Q: The target is DNA-directed RNA polymerases I, II, and III subunit RPABC3, from Stramenopiles.

Target sequence: MATELFEDIFEVRQLNPDGKKFDKVTRVVCKGVSYELELTLDVNSEVYRLRQNEKFTLALVSTLDLEGKPDDGTFNQSGKPTLLDRYDYGMYGKVFQYDHEGGNMVAIYASFGGLLMCLRGEQRHLHMIHNDTRIYCLLRKQ

Starting minibinder: EKKVELLSASKYSKNEEFKTEKYIFKYGDKEITAYFRQNTKNPKNASAIVELEKDGEIDQIKFKVPKDEFVEKVKKFIQSL

All structures and changes in binding here are computed predictions, not measurements.

The first trial is F63I. The binder's F63, on strand 5, rests against the target's V47. Is predicted binding better after the substitution, or not?

A: Not. It's far worse. No reliable bound arrangement emerges, so there are no new contacts to read. Isoleucine is also hydrophobic, which suggests that the ring's size or shape matters.

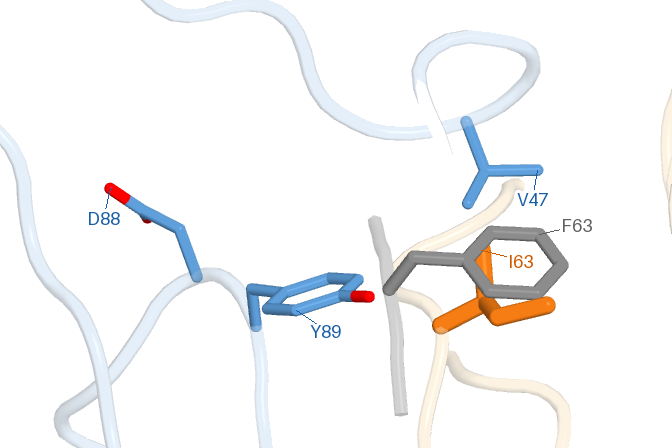
F63I beside target V47, D88 and Y89, with the old side chain gray, the new one orange and target residues blue. Throughout, dashed lines are the polar contacts of just the one model drawn; the text goes by what most predictions agree on, which may be fewer bonds.

Q: Binder R37, on strand 3, forms a salt bridge with target D85 and hydrogen bonds to the backbone of G79 and K80. If the binder carried R37N, would binding get stronger?

A: No, it is predicted to weaken sharply, and the binder cannot be placed with confidence. Short, neutral asparagine probably cannot replace arginine's reach and charge.

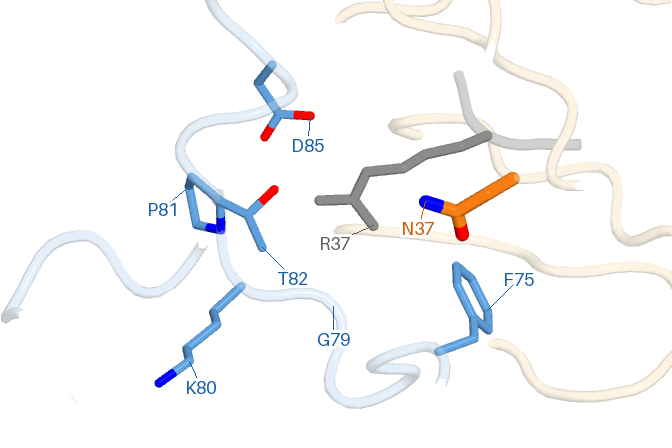
R37N with target G79, K80 and D85.

Q: Binder Q60, on strand 5, lies against target Y92, pairs with its backbone and hydrogen bonds to the backbone of G73. Imagine a version differing only by Q60S. How would its affinity compare?

A: Predicted affinity is higher, and this becomes the baseline. S60 keeps only the backbone pairing with Y92. The contacts don't explain the gain, though a small side chain may let the strands settle together more easily.

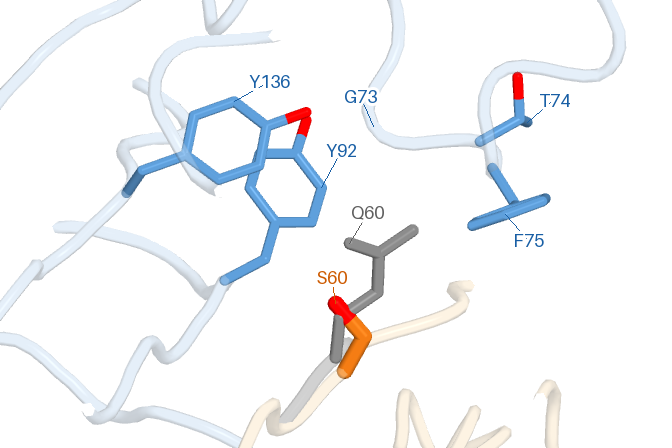
Q60S with target G73, F75 and Y92.

Q: Binder E51, on strand 4, just grazes target F75. Would you expect E51D to help the binder engage?

A: No, it should hinder engagement badly. D51 still grazes F75, but binder Y12, T20 and Y35 all lose their packing against that ring, while binder S60 picks up F75 and R37 packs against target G79. Drawing the charge closer to the strand may disturb how this target loop sits.

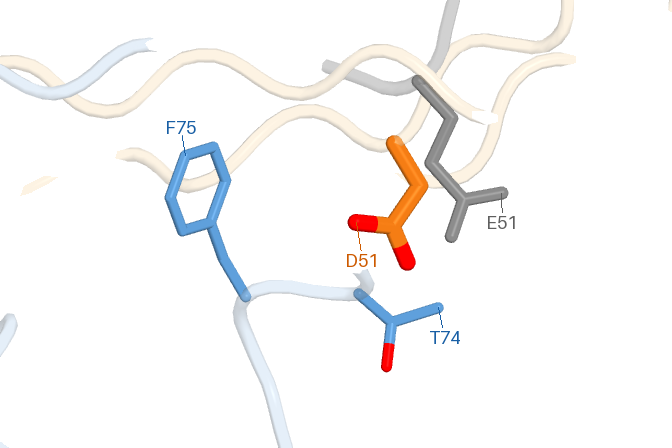
E51D with target T74 and F75.

Q: Binder K54, also on strand 4, has no lasting contact with the target. Is binding better after K54Y?

A: It's predicted to be worse. The tyrosine gains a contact with target G113, so the contacts don't account for the decline. Touching more of the target need not help.

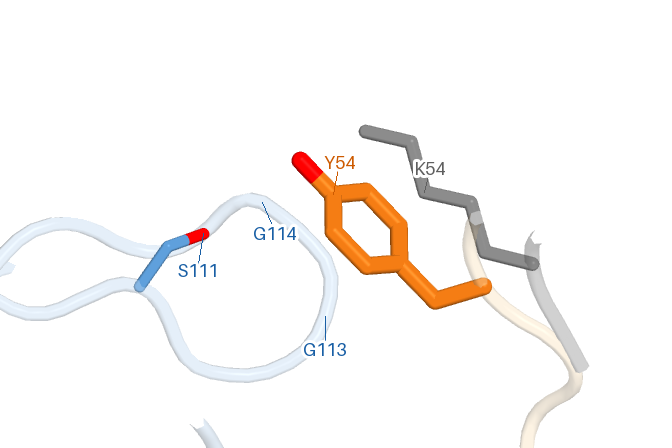
K54Y with target S111, G113 and G114.

Q: Binder F77, on helix 1, sits against target N44 and V47. With F77L, would binding get stronger?

A: Yes, it is predicted to strengthen, and F77L joins Q60S in the baseline. Leucine keeps both contacts, and binder K73 gains a hydrogen bond to the backbone of target E46. The smaller hydrophobic side chain may let the helix fit more closely.

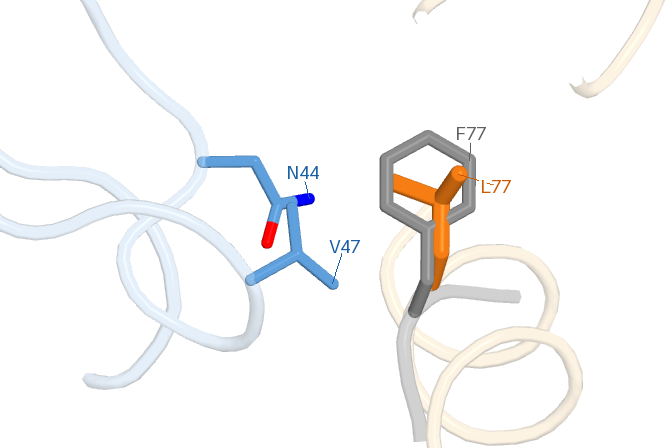
F77L with target N44 and V47.

Q: In this baseline, binder E51 brushes target T74 and F75. How would affinity compare with E51Y as the only difference?

A: Predicted affinity is comparable, so E51 stays. Tyrosine packs against both residues and hydrogen bonds to the F75 backbone. Binder I49 gains contact with target L84, while binder R37 loses contact with F75, so gains and costs may cancel.

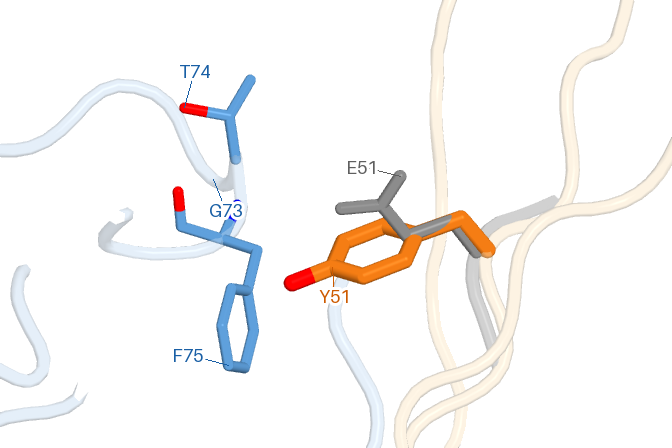
E51Y with target G73, T74 and F75.

Q: Binder S60 pairs backbone to backbone with target Y92. Would you expect S60V to help?

A: No, it should hinder engagement. The pairing survives, but binder E57 loses its salt bridge to target K94, binder I58 its backbone hydrogen bond to target R134, and binder E17 its contact with target P81. Valine usually suits strands, yet its branched side chain may nudge this one out of position.

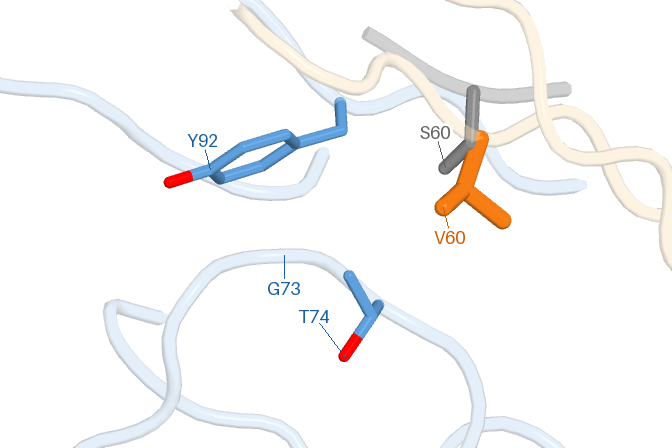
S60V with target G73, T74 and Y92.

Q: Back to binder F63, which leans on target V47. Is binding better after F63M, or not?

A: Not. The prediction is much worse, again with no dependable placement of the binder. Neither flexible methionine nor branched isoleucine replaces phenylalanine, so its flat ring may support the interface, the binder's own fold, or both.

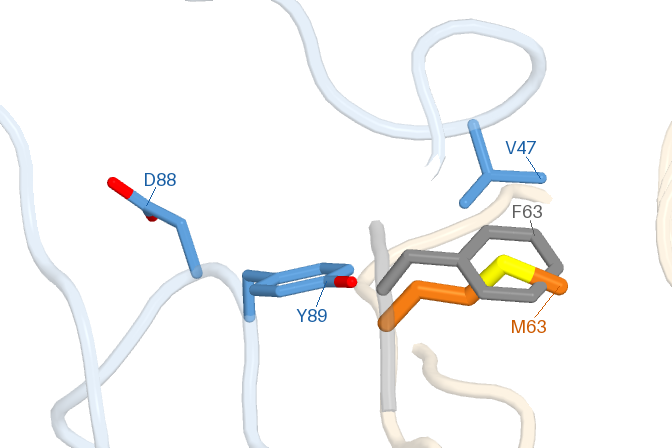
F63M with target V47, D88 and Y89.

Q: Binder K64, on strand 5, meets target D88 through backbone pairing, packing and a salt bridge. Would K64R make binding stronger?

A: No, modelled binding stays about the same, and lysine remains. Arginine keeps those interactions and adds hydrogen bonds to the backbone of target D85 and Y87, while binder E57 settles against target R134. Either positive side chain seems to serve beside D88.

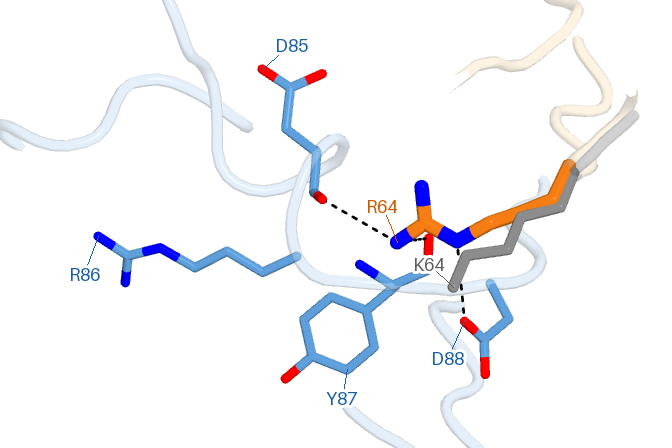
K64R with target D85, Y87 and D88.

Q: Binder F18, on strand 2, lies against target P81 and D85. Imagine the baseline with only F18Y added. How would affinity compare?

A: It is computed to be roughly unchanged, so F18 stays. Tyrosine holds both contacts, reaches target G79 and hydrogen bonds to D85. The new bond may only repay the cost of taking polar groups out of water.

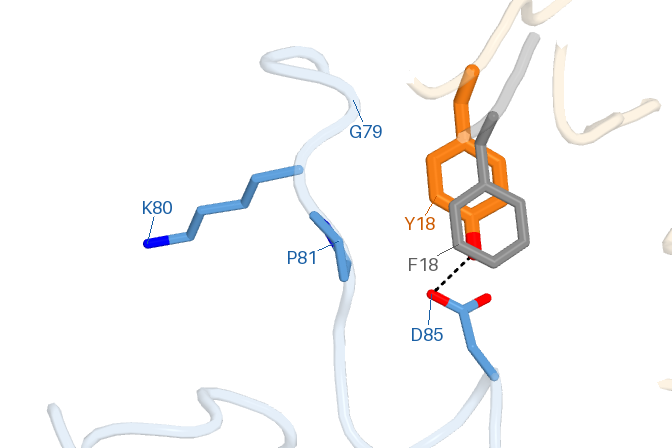
F18Y with target G79, P81 and D85.

Q: Binder E51 still makes only glancing contact with target T74 and F75. Should E51L help engagement?

A: No, it is expected to hinder it. Leucine only skims F75, and binder T20 loses its packing there, although binder Y12 gains a hydrogen bond to target Q77. Since glutamate and tyrosine fare better than aspartate and leucine, this position may need a long side chain with a polar tip.

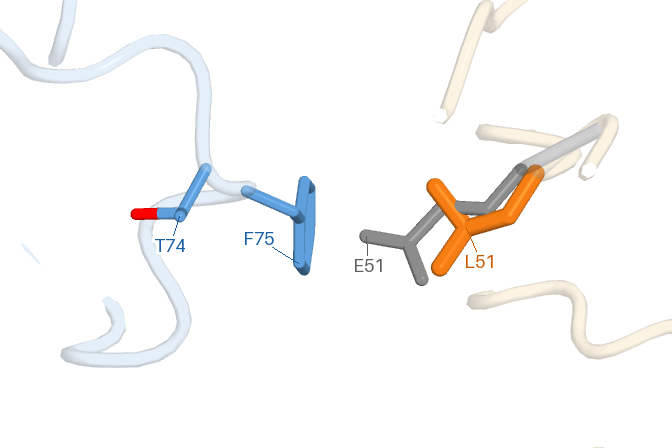
E51L with target T74 and F75.

Q: Binder K62, on strand 5, packs against target L84 and G90, pairs with the G90 backbone and hydrogen bonds to the backbone of L84 and Y87. Is binding better after K62S?

A: Better, yes, by prediction, and K62S enters the baseline. Serine keeps the packing and pairing but gives up the bonds to L84 and Y87. Binder Y12 gains a hydrogen bond to target Q77, and binder E57 packs against target R134. As at position 60, less bulk may ease the fit.

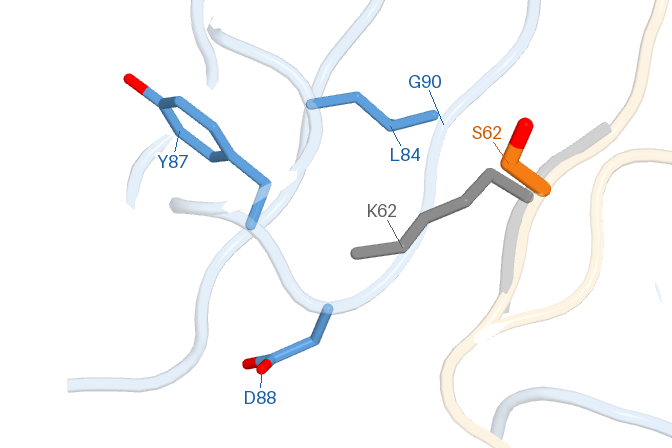
K62S with target L84, Y87 and G90.

Q: Binder E17, in a loop, touches target P81. If the binder carried E17W, would it bind more strongly?

A: No, predicted binding stays about level, and the substitution is dropped. Tryptophan covers target K80 as well as P81, but binder N15 loses its hydrogen bond to the backbone of target G79, perhaps an even trade.

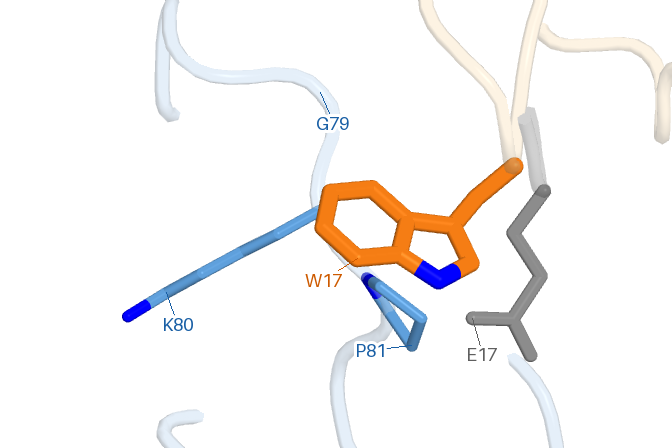
E17W with target G79, K80 and P81.

Q: Binder K76, on helix 1, rests against target E46. How would a version with K76L compare?

A: Its expected affinity is similar, so the baseline stands. Leucine makes the same contact, which suggests that lysine's positive charge adds little here, even next to an acidic residue.

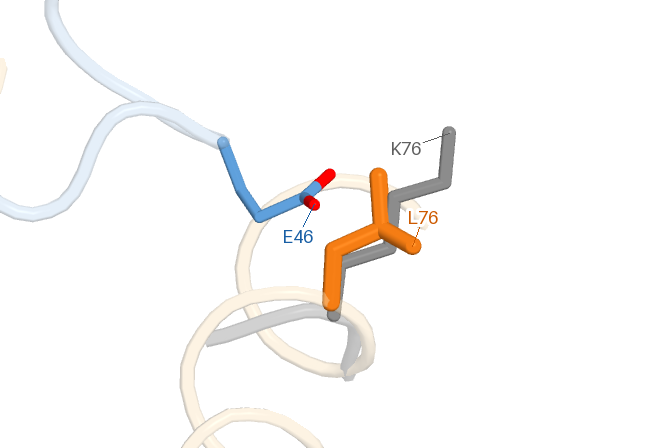
K76L with target E46.

Q: Binder S62 now sits against target L84 and G90 and pairs with the G90 backbone. Would you expect S62R to help?

A: No, it should hinder engagement. Arginine retains those contacts and adds a hydrogen bond to the backbone of target G73, but binder N15 loses its bond to target G79. Lysine and arginine both trail serine, so length, positive charge or both seem unwelcome here.

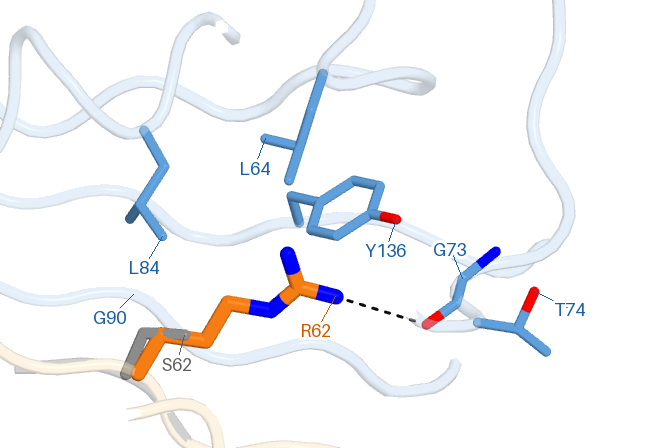
S62R with target G73, L84 and G90.

Q: Binder Y12, on strand 1, packs against target F75 and Q77 and hydrogen bonds to Q77. Is binding better after Y12F, or not?

A: Not better; it's essentially unchanged in the prediction, and Y12 stays. Phenylalanine preserves the packing without the hydrogen bond, so the hydroxyl appears dispensable.

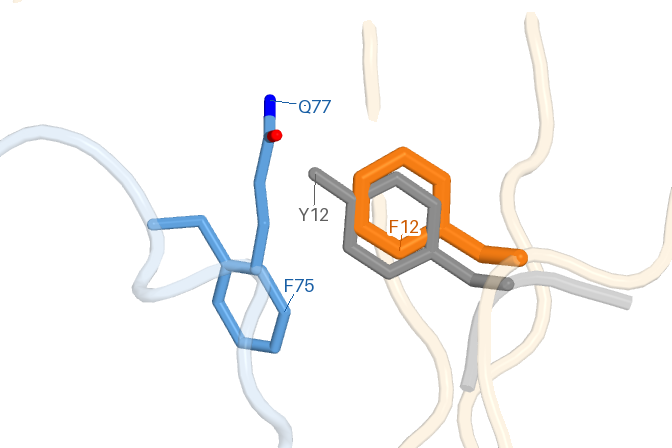
Y12F with target F75 and Q77.

Q: Binder F18 still contacts target P81 and D85. Would binding get stronger with F18N?

A: No, it is predicted to stay about the same, so F18 is kept. Asparagine trades those contacts for packing against target G79 and a hydrogen bond to its backbone, and binder N15 also packs there. This position apparently doesn't require a ring.

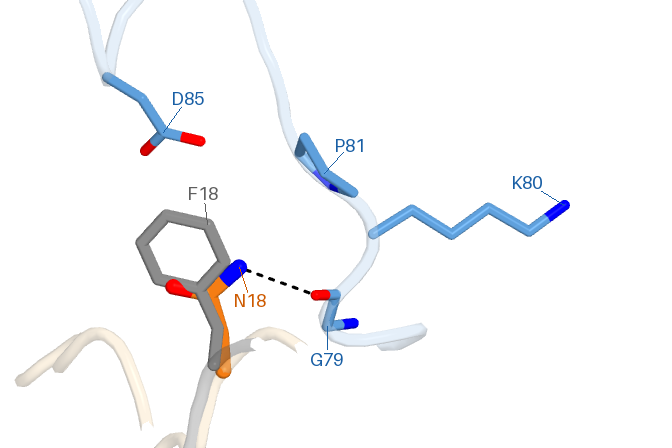
F18N with target G79, P81 and D85.

Q: Imagine Y12T, which removes the binder ring lying against target F75 and Q77. How would affinity compare?

A: Predicted affinity is comparable, leaving the baseline as it is. Threonine hardly reaches Q77, and binder E57 loses its packing against target R134. Binder Y35, however, now packs against Q77 and hydrogen bonds to it, which may compensate.

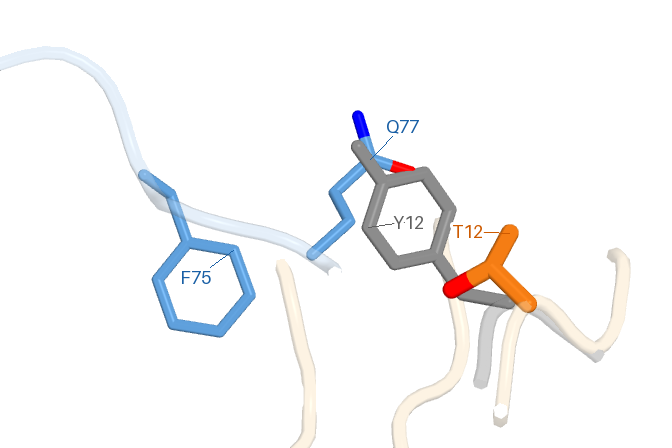
Y12T with target F75 and Q77.

Q: Which design comes out best overall?

A: The one carrying Q60S, K62S and F77L. It is predicted to bind far better than the start, with a confidently modelled interface.

Final sequence: EKKVELLSASKYSKNEEFKTEKYIFKYGDKEITAYFRQNTKNPKNASAIVELEKDGEIDSISFKVPKDEFVEKVKKLIQSL

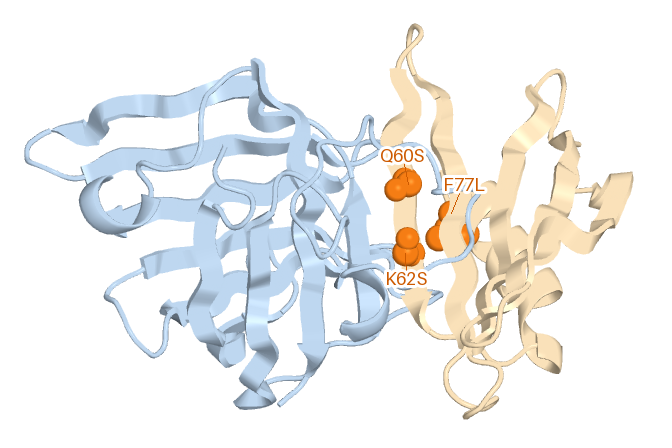
The whole final complex, with the target pale blue, the binder pale orange and the side chains changed by Q60S, K62S and F77L as orange spheres.

Q: What does this target want from a binder?

A: The predictions favor a strand that pairs with the target's backbone, joining binder positions 60, 62 and 64 to target Y92, G90 and D88. Small serines do best among the residues tried at 60 and 62, phenylalanine is strongly preferred at 63, and lysine or arginine serves at 64. Binder E57 and D59 form salt bridges with target K94 and R134, though no trial tests them directly.

Beside that strand, the predictions favor arginine at binder position 37 to meet target D85, and keeping binder T20, Y35 and I49 around target F75, with a long, polar-tipped residue at binder position 51. On the helix, leucine at 77 suits target N44 and V47 better than phenylalanine. Binder positions 12, 17, 18 and 76 tolerate the substitutions tried, with no clear gain.

The largest predicted losses come from replacing binder F63 or R37 and from shortening E51 to aspartate. Leucine at 51, tyrosine at 54, valine at 60 and long, positive side chains at 62 are also best avoided. All the retained substitutions make a side chain smaller, which suggests that an easy fit matters more here than added contacts.